User: A tyrosine sits among many acidic side chains at this site on a DUF4240 domain-containing protein. What does such a surface want from an 82-residue minibinder?

Target: MDVDEFWAVVESAGAGLDKRTSDDGEAVAAALVTSLAGTSPERILEFQELFDQLHDALYRWDVWAAAYLIGGGCSDDSFIDFRAGVIALGREWYGRVLASPDGLADHPVVRQAAAEADDGALFAESVNYVASEAYEQVTGGDDDAFYEAMKARQHVAVGIDEARRPDMGEDFDFDDDDEMRSRLPRLAELFLNPSED

Starting binder: MKLTKEQRDRIALLSYLALKEGLTFEQFYELFSISHVGDYSKEDIKEVWELAKKGLNPESFSKKFRKRIRYHFYEYILRRLQ

Predicted starting complex, target first:
Amino acid sequence: MDVDEFWAVVESAGAGLDKRTSDDGEAVAAALVTSLAGTSPERILEFQELFDQLHDALYRWDVWAAAYLIGGGCSDDSFIDFRAGVIALGREWYGRVLASPDGLADHPVVRQAAAEADDGALFAESVNYVASEAYEQVTGGDDDAFYEAMKARQHVAVGIDEARRPDMGEDFDFDDDDEMRSRLPRLAELFLNPSED
Amino acid sequence: MKLTKEQRDRIALLSYLALKEGLTFEQFYELFSISHVGDYSKEDIKEVWELAKKGLNPESFSKKFRKRIRYHFYEYILRRLQ
Repeated sequence: MDVDEFWAVVESAGAGLDKRTSDDGEAVAAALVTSLAGTSPERILEFQELFDQLHDALYRWDVWAAAYLIGGGCSDDSFIDFRAGVIALGREWYGRVLASPDGLADHPVVRQAAAEADDGALFAESVNYVASEAYEQVTGGDDDAFYEAMKARQHVAVGIDEARRPDMGEDFDFDDDDEMRSRLPRLAELFLNPSED
Repeated sequence: MKLTKEQRDRIALLSYLALKEGLTFEQFYELFSISHVGDYSKEDIKEVWELAKKGLNPESFSKKFRKRIRYHFYEYILRRLQ
């Protein structure tokens, strides 16, 4: 599976879904599981490898700050779900977020979440599990089978005491509103101080 | 300063997975510290690790919780050390 095939699968799963609620992640996830379960174990593992790369590329302080504004806070766990939600938006929006997460201020779902004070937009937890669920369906394997297969395709770090921390860019205090307005001005306008002019 | 039930359950299942992968407590603690924001005492984490080592049944947790913690351990914590 190449990256063009990856995005075709993701975007096909989202096709025809009219989403105005935070439940969009469940519907996309269910469609992805169905689509992947119609393929082979190898194709499912290849999907996860690409998903991991795209997910890792969003592991940045500025993307986390966007999740923090949209979610009214964002734990490590919530940030995993948020990045899955960004992937679920499709290739164009993923690329826009990768370049500048502040651009999410233009997304209709994000704008509606701000207007309705809904803190669940884009936190699509179930999208994280679609490959593992599809893999279990086609192989009949147990909880461990998918992760054993993924480890066999990838190297586990040899020295834990030599673990490499990811380059997340410049950190800043997400509870400092001036920092958030400086770094993510468009999202901060939506979520920190709605205009009353 | 006590761990919440949610924090204890998370650390317990993560400890079970780390033990299954053959990690020492020091290796687990290093990984946990890199991947978690918060003020967790090493002593509290060690206590939960030792309880998990004595005998944790992962099926005592809901299927949804097991799925979440397995994903976090393998794809978020362990894989990111490559």

Expert: Every structure and binding outcome here is computed, not measured. That tyrosine, target Y147, faces the binder's fourth helix, which supplies most of the interface.

User: The first trial is V37N. Binder V37, in a loop, rests against target D76 and makes a backbone hydrogen bond to it. Is the variant a weaker or stronger partner?

Expert: Apparently neither, by prediction, so the start remains the current lead. Asparagine keeps no steady contact, suggesting that this loop contact is dispensable.

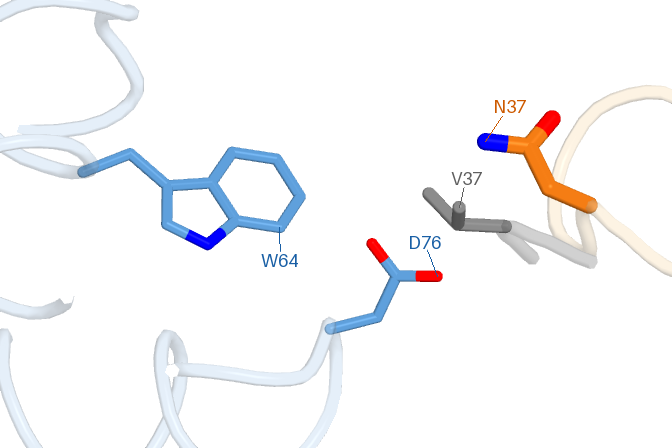
V37N near target W64 and D76, with the old side chain gray, the new one orange and target residues blue. Only one of the repeated predictions is pictured each time, with dashes for its possible hydrogen bonds; a bond that most other predictions lack is treated as absent in the text.

User: Binder Y74, on helix 4, lies against target Y147. In the model, does Y74I tighten or loosen the complex?

Expert: It loosens the modelled complex. Isoleucine still reaches target Y147, but a branched chain probably fits there less well than a flat ring.

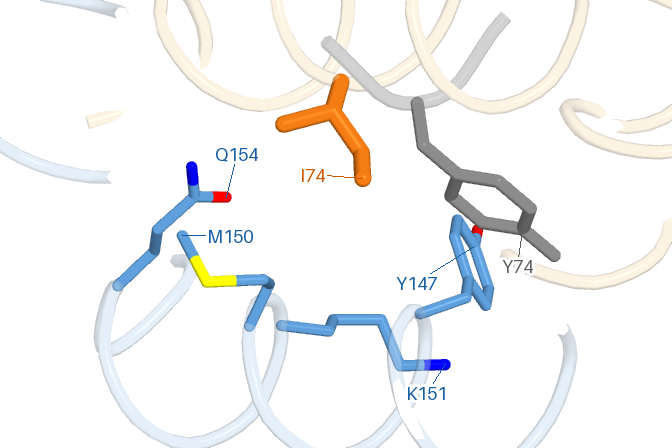
Y74I beside target Y147 and M150.

User: Binder Y71, on the same helix, touches target I80, N128 and Y129, hydrogen bonding to N128. Would Y71W bind more weakly or more strongly than the current lead?

Expert: Probably neither; predicted binding is roughly equal, and tyrosine stays. The pose shifts, and tryptophan loses the hydrogen bond while adding target Q48, F51 and Y147. The pocket seems to accommodate a larger ring without rewarding it.

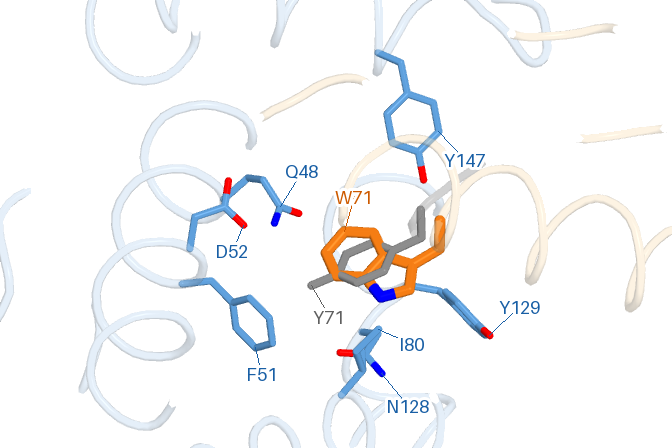
Y71W among target F51, I80, N128, Y129 and Y147.

User: Binder E21, on helix 1, forms a salt bridge with target K151, close to the like charge of target E148. True or false: E21G strengthens binding.

Expert: False; predicted binding gets far weaker. No reliable pose emerges, so there are no contacts to interpret. Glycine removes the charge and may also destabilize the helix.

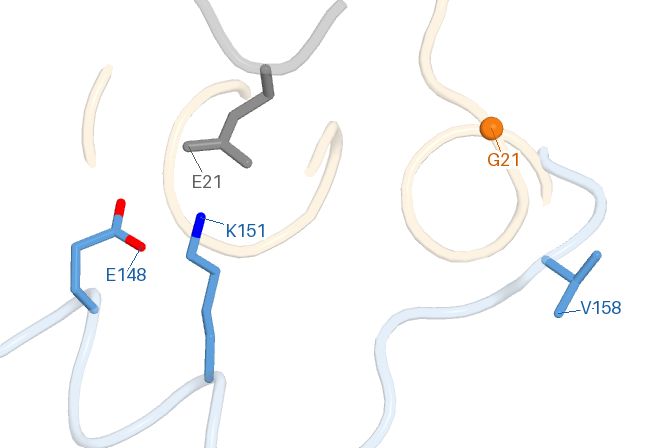
E21G, laid onto the earlier design's pose, near target E148 and K151.

User: Next come H36S and Y74M together. Binder H36, in a loop, only grazes target D76, while binder Y74 meets target Y147. Weaker or stronger partner?

Expert: Weaker, the prediction suggests. Serine still grazes target D76, and methionine touches target Y147 and M150. Losing the ring may be responsible, as with Y74I, but the substitutions are not separated.

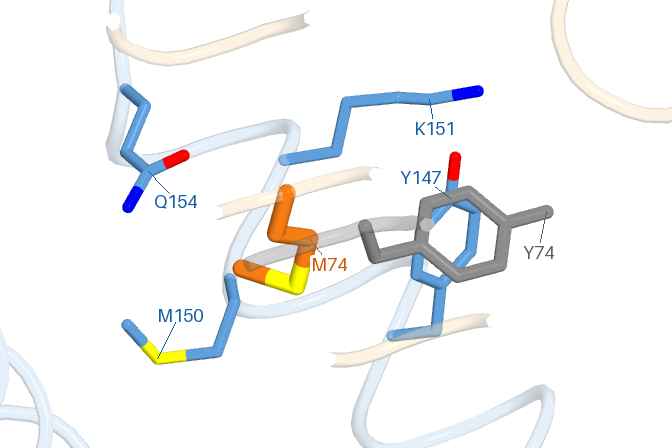
Y74M beside target Y147 and M150.

User: Binder K20, on helix 1, makes a salt bridge with target D144. Does K20Y tighten or loosen the modelled complex?

Expert: It loosens it, so the start is still the current lead. Tyrosine finds no steady partner, and several contacts elsewhere rearrange. Removing a positive charge near this acidic surface may matter more than the particular bridge.

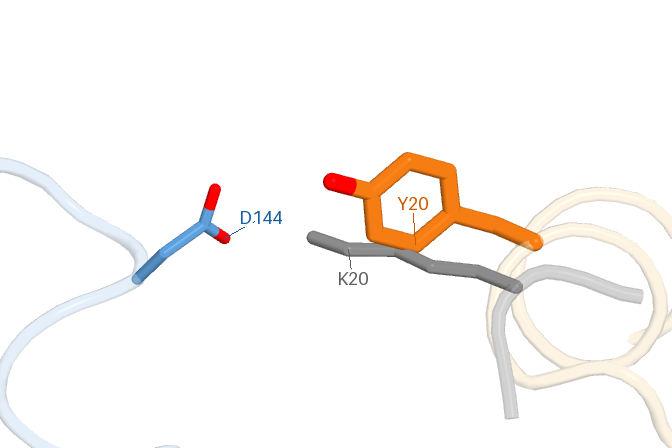
K20Y near target D144.

User: Binder Q82, at the chain's end, brushes target H155, V156, A157 and R164. Would Q82R bind more weakly or more strongly?

Expert: More strongly, the prediction indicates, and it becomes the current lead. Arginine only skims target Q154, V158, G159 and A163, which hardly explains the gain. The benefit may be indirect: binder Y71 now reaches target Y147, and binder Y74 hydrogen bonds to target D52.

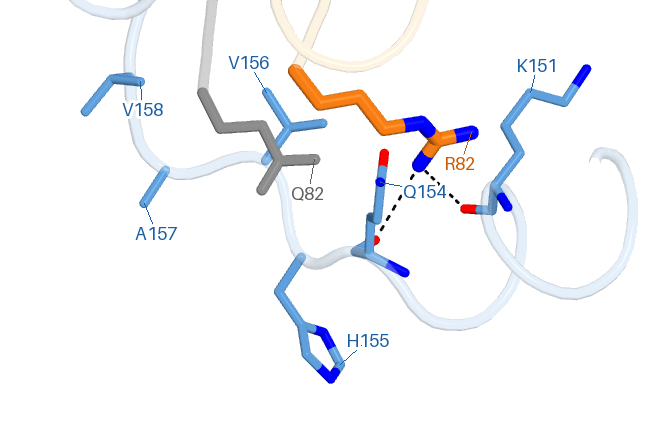
Q82R near target Q154, H155, V156 and V158.

User: In this lead, binder I34 on helix 2 has no steady contact, while binder Y71 touches target I80, N128, Y129 and Y147. True or false: I34V with Y71I strengthens binding.

Expert: False; predicted binding is much weaker. The pose shifts, valine makes no lasting contact, and isoleucine loses target Y147 while keeping the other neighbours. The missing aromatic ring is the likelier cause, though I34V could contribute.

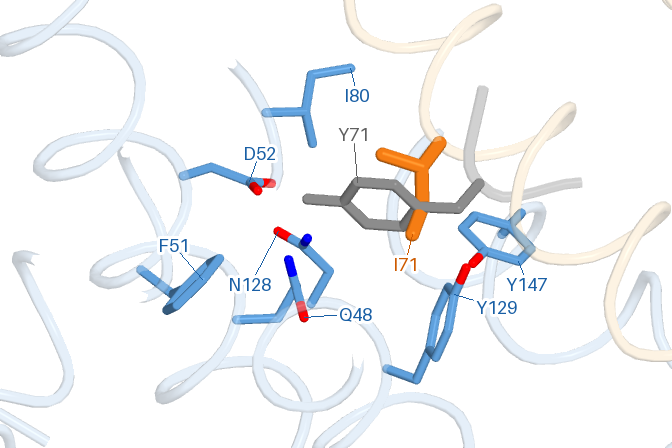
Y71I among target I80, N128, Y129 and Y147.

User: Now E30K with H72I. Binder E30, on helix 2, scarcely reaches target I160, and binder H72, on helix 4, leans on target D77. Is this a weaker or stronger partner?

Expert: Stronger, it appears from the model, and both join Q82R in the current lead. Lysine lies against target I160 and D161, while isoleucine keeps the contact with target D77. Swapping negative for positive beside an aspartate plausibly helps, but neither substitution can take sole credit.

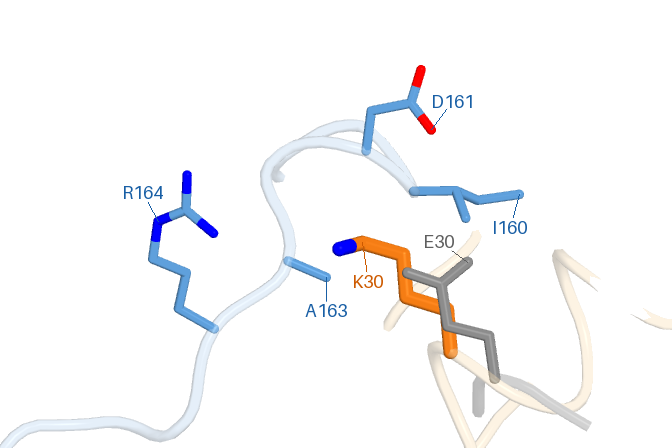
E30K beside target I160 and D161.

User: Binder Y71 still sits among target I80, N128, Y129 and Y147. Binder E75, a helical turn away, touches target I80 near the like charges of target D52 and D56. Does Y71H with E75V tighten or loosen the complex?

Expert: Neither; modelled binding is about unchanged, and the lead stands. Histidine touches target N128 and Y129 and hydrogen bonds to target Y147, while valine keeps target I80. A smaller ring seems acceptable, although relief of charge repulsion could mask a cost.

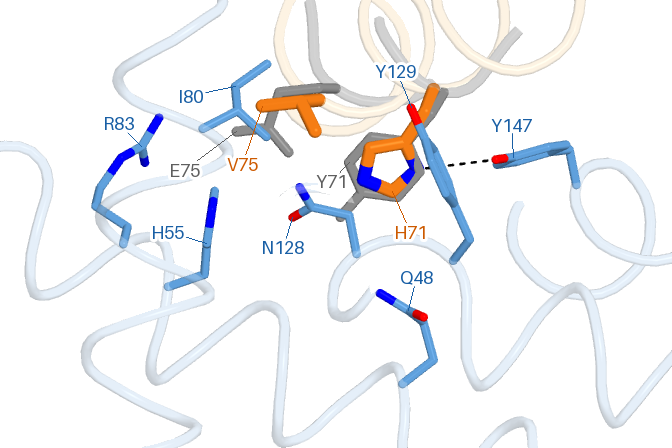
Y71H and E75V near target I80, N128, Y129 and Y147.

User: Binder E21 pairs with target K151, and binder K30 lies along target I160 and D161. Would E21Q with K30V bind more weakly or more strongly than the current lead?

Expert: More weakly, by prediction. Glutamine hydrogen bonds to target E148 and K151 but cannot form the salt bridge, and valine keeps only target I160. Either lost charge could be responsible.

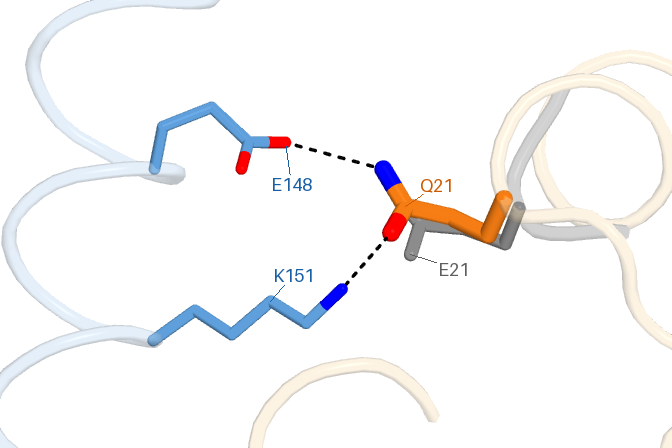
E21Q beside target E148 and K151.

User: Binder H36 makes only glancing contact with target D76 and R165. True or false: H36T strengthens binding.

Expert: True, predicted binding improves, and H36T enters the current lead. Threonine merely grazes target D76, so its contacts offer little explanation. Elsewhere, binder K30 gains a hydrogen bond to the backbone of target D161. Binder K20 loses its bridge to target D144, so that pairing seems inessential.

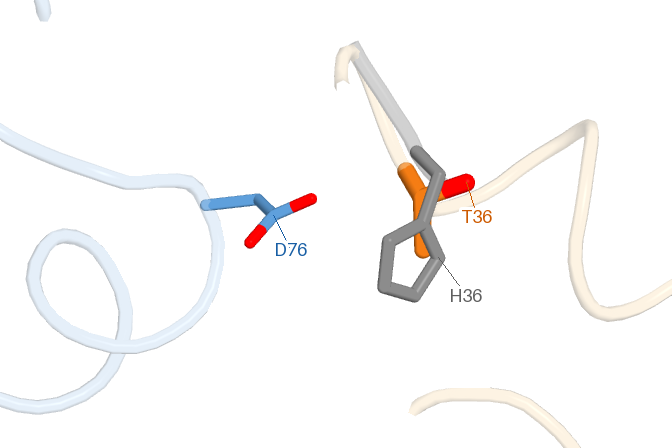
H36T near target D76.

User: Next, R68K with E75L. Binder R68, on helix 4, forms salt bridges with target D81 and E125 and hydrogen bonds to the backbone of target D77. Binder E75 touches target I80. Weaker or stronger partner?

Expert: Apparently neither in the model, so the pair is not kept. Lysine bridges to target D77 instead, and leucine retains target I80. With several acids nearby, either positive side chain can probably find a partner.

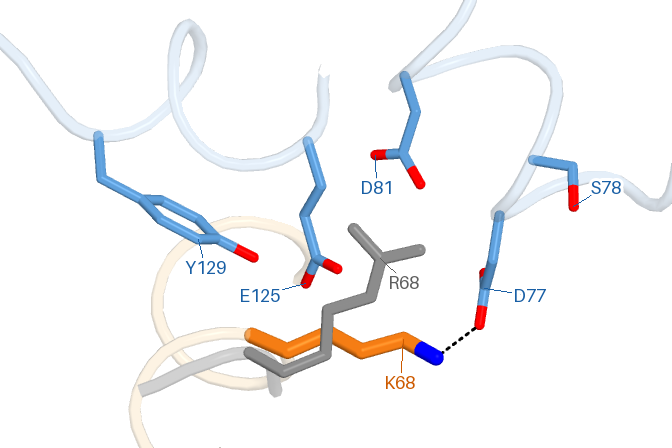
R68K among target D77, D81 and E125.

User: Binder Y74 now contacts target Q48, D52, Y147 and M150, with a hydrogen bond to D52. Does Y74V tighten or loosen the complex?

Expert: It loosens the modelled complex greatly. Valine keeps target Y147 and M150 but loses target Q48 and D52. Like isoleucine and methionine, it lacks both ring and hydroxyl, which probably let tyrosine span this partly nonpolar, partly polar patch.

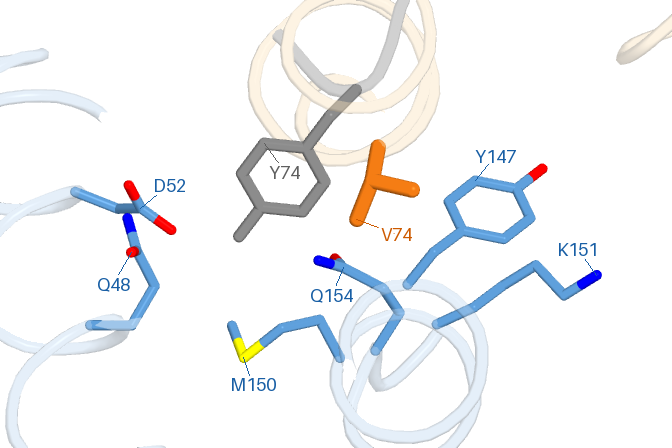
Y74V among target Q48, D52, Y147 and M150.

User: What about E75L alone? Binder E75 rests on target I80, near target D52 and D56. Would the variant bind more weakly or more strongly?

Expert: Probably neither; computed binding is roughly equal, and glutamate stays. Leucine keeps target I80 and removes the like-charge pairing, but binder Y71 loses target I80 and binder I72 loses target D77. Gains and losses may cancel.

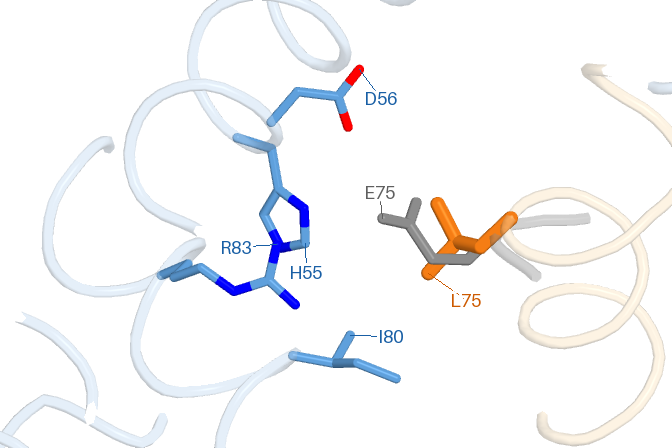
E75L near target H55, D56, I80 and R83.

User: Which design comes out best overall?

Expert: The one carrying E30K, H36T, H72I and Q82R. It is predicted to bind far better than the start, with a confidently modelled interface.

Final binder: MKLTKEQRDRIALLSYLALKEGLTFEQFYKLFSISTVGDYSKEDIKEVWELAKKGLNPESFSKKFRKRIRYIFYEYILRRLR

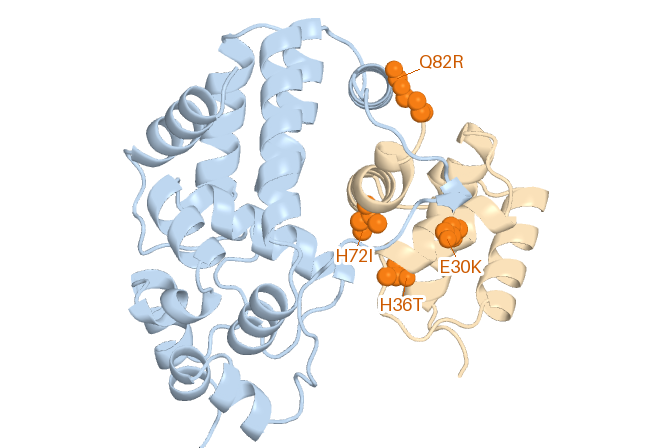
The whole final complex, with the target pale blue, the binder pale orange and side chains that differ from the start as orange spheres.

User: So what does this target want from a binder?

Expert: The predictions favor a fourth helix with aromatic residues at its centre. Binder position 74 prefers tyrosine, lying against target Y147 and hydrogen bonding to target D52. Position 71 appears to need a ring, with tyrosine, tryptophan and, alongside E75V, histidine all serving.

Around that core, the models place positive side chains against the target's acids: binder R10, K67, R68, R70 and R79 all form salt bridges, though only R68 is varied here. Binder E21 supplies the reverse pairing, with target K151, and is best kept.

At the binder's edges, the predictions favor lysine at 20, threonine at 36, arginine at 82, and lysine at 30 together with isoleucine at 72. Positions 37 and 75 look tolerant. They argue against aliphatic replacements at 74 and probably 71, glycine at 21, and tyrosine at 20.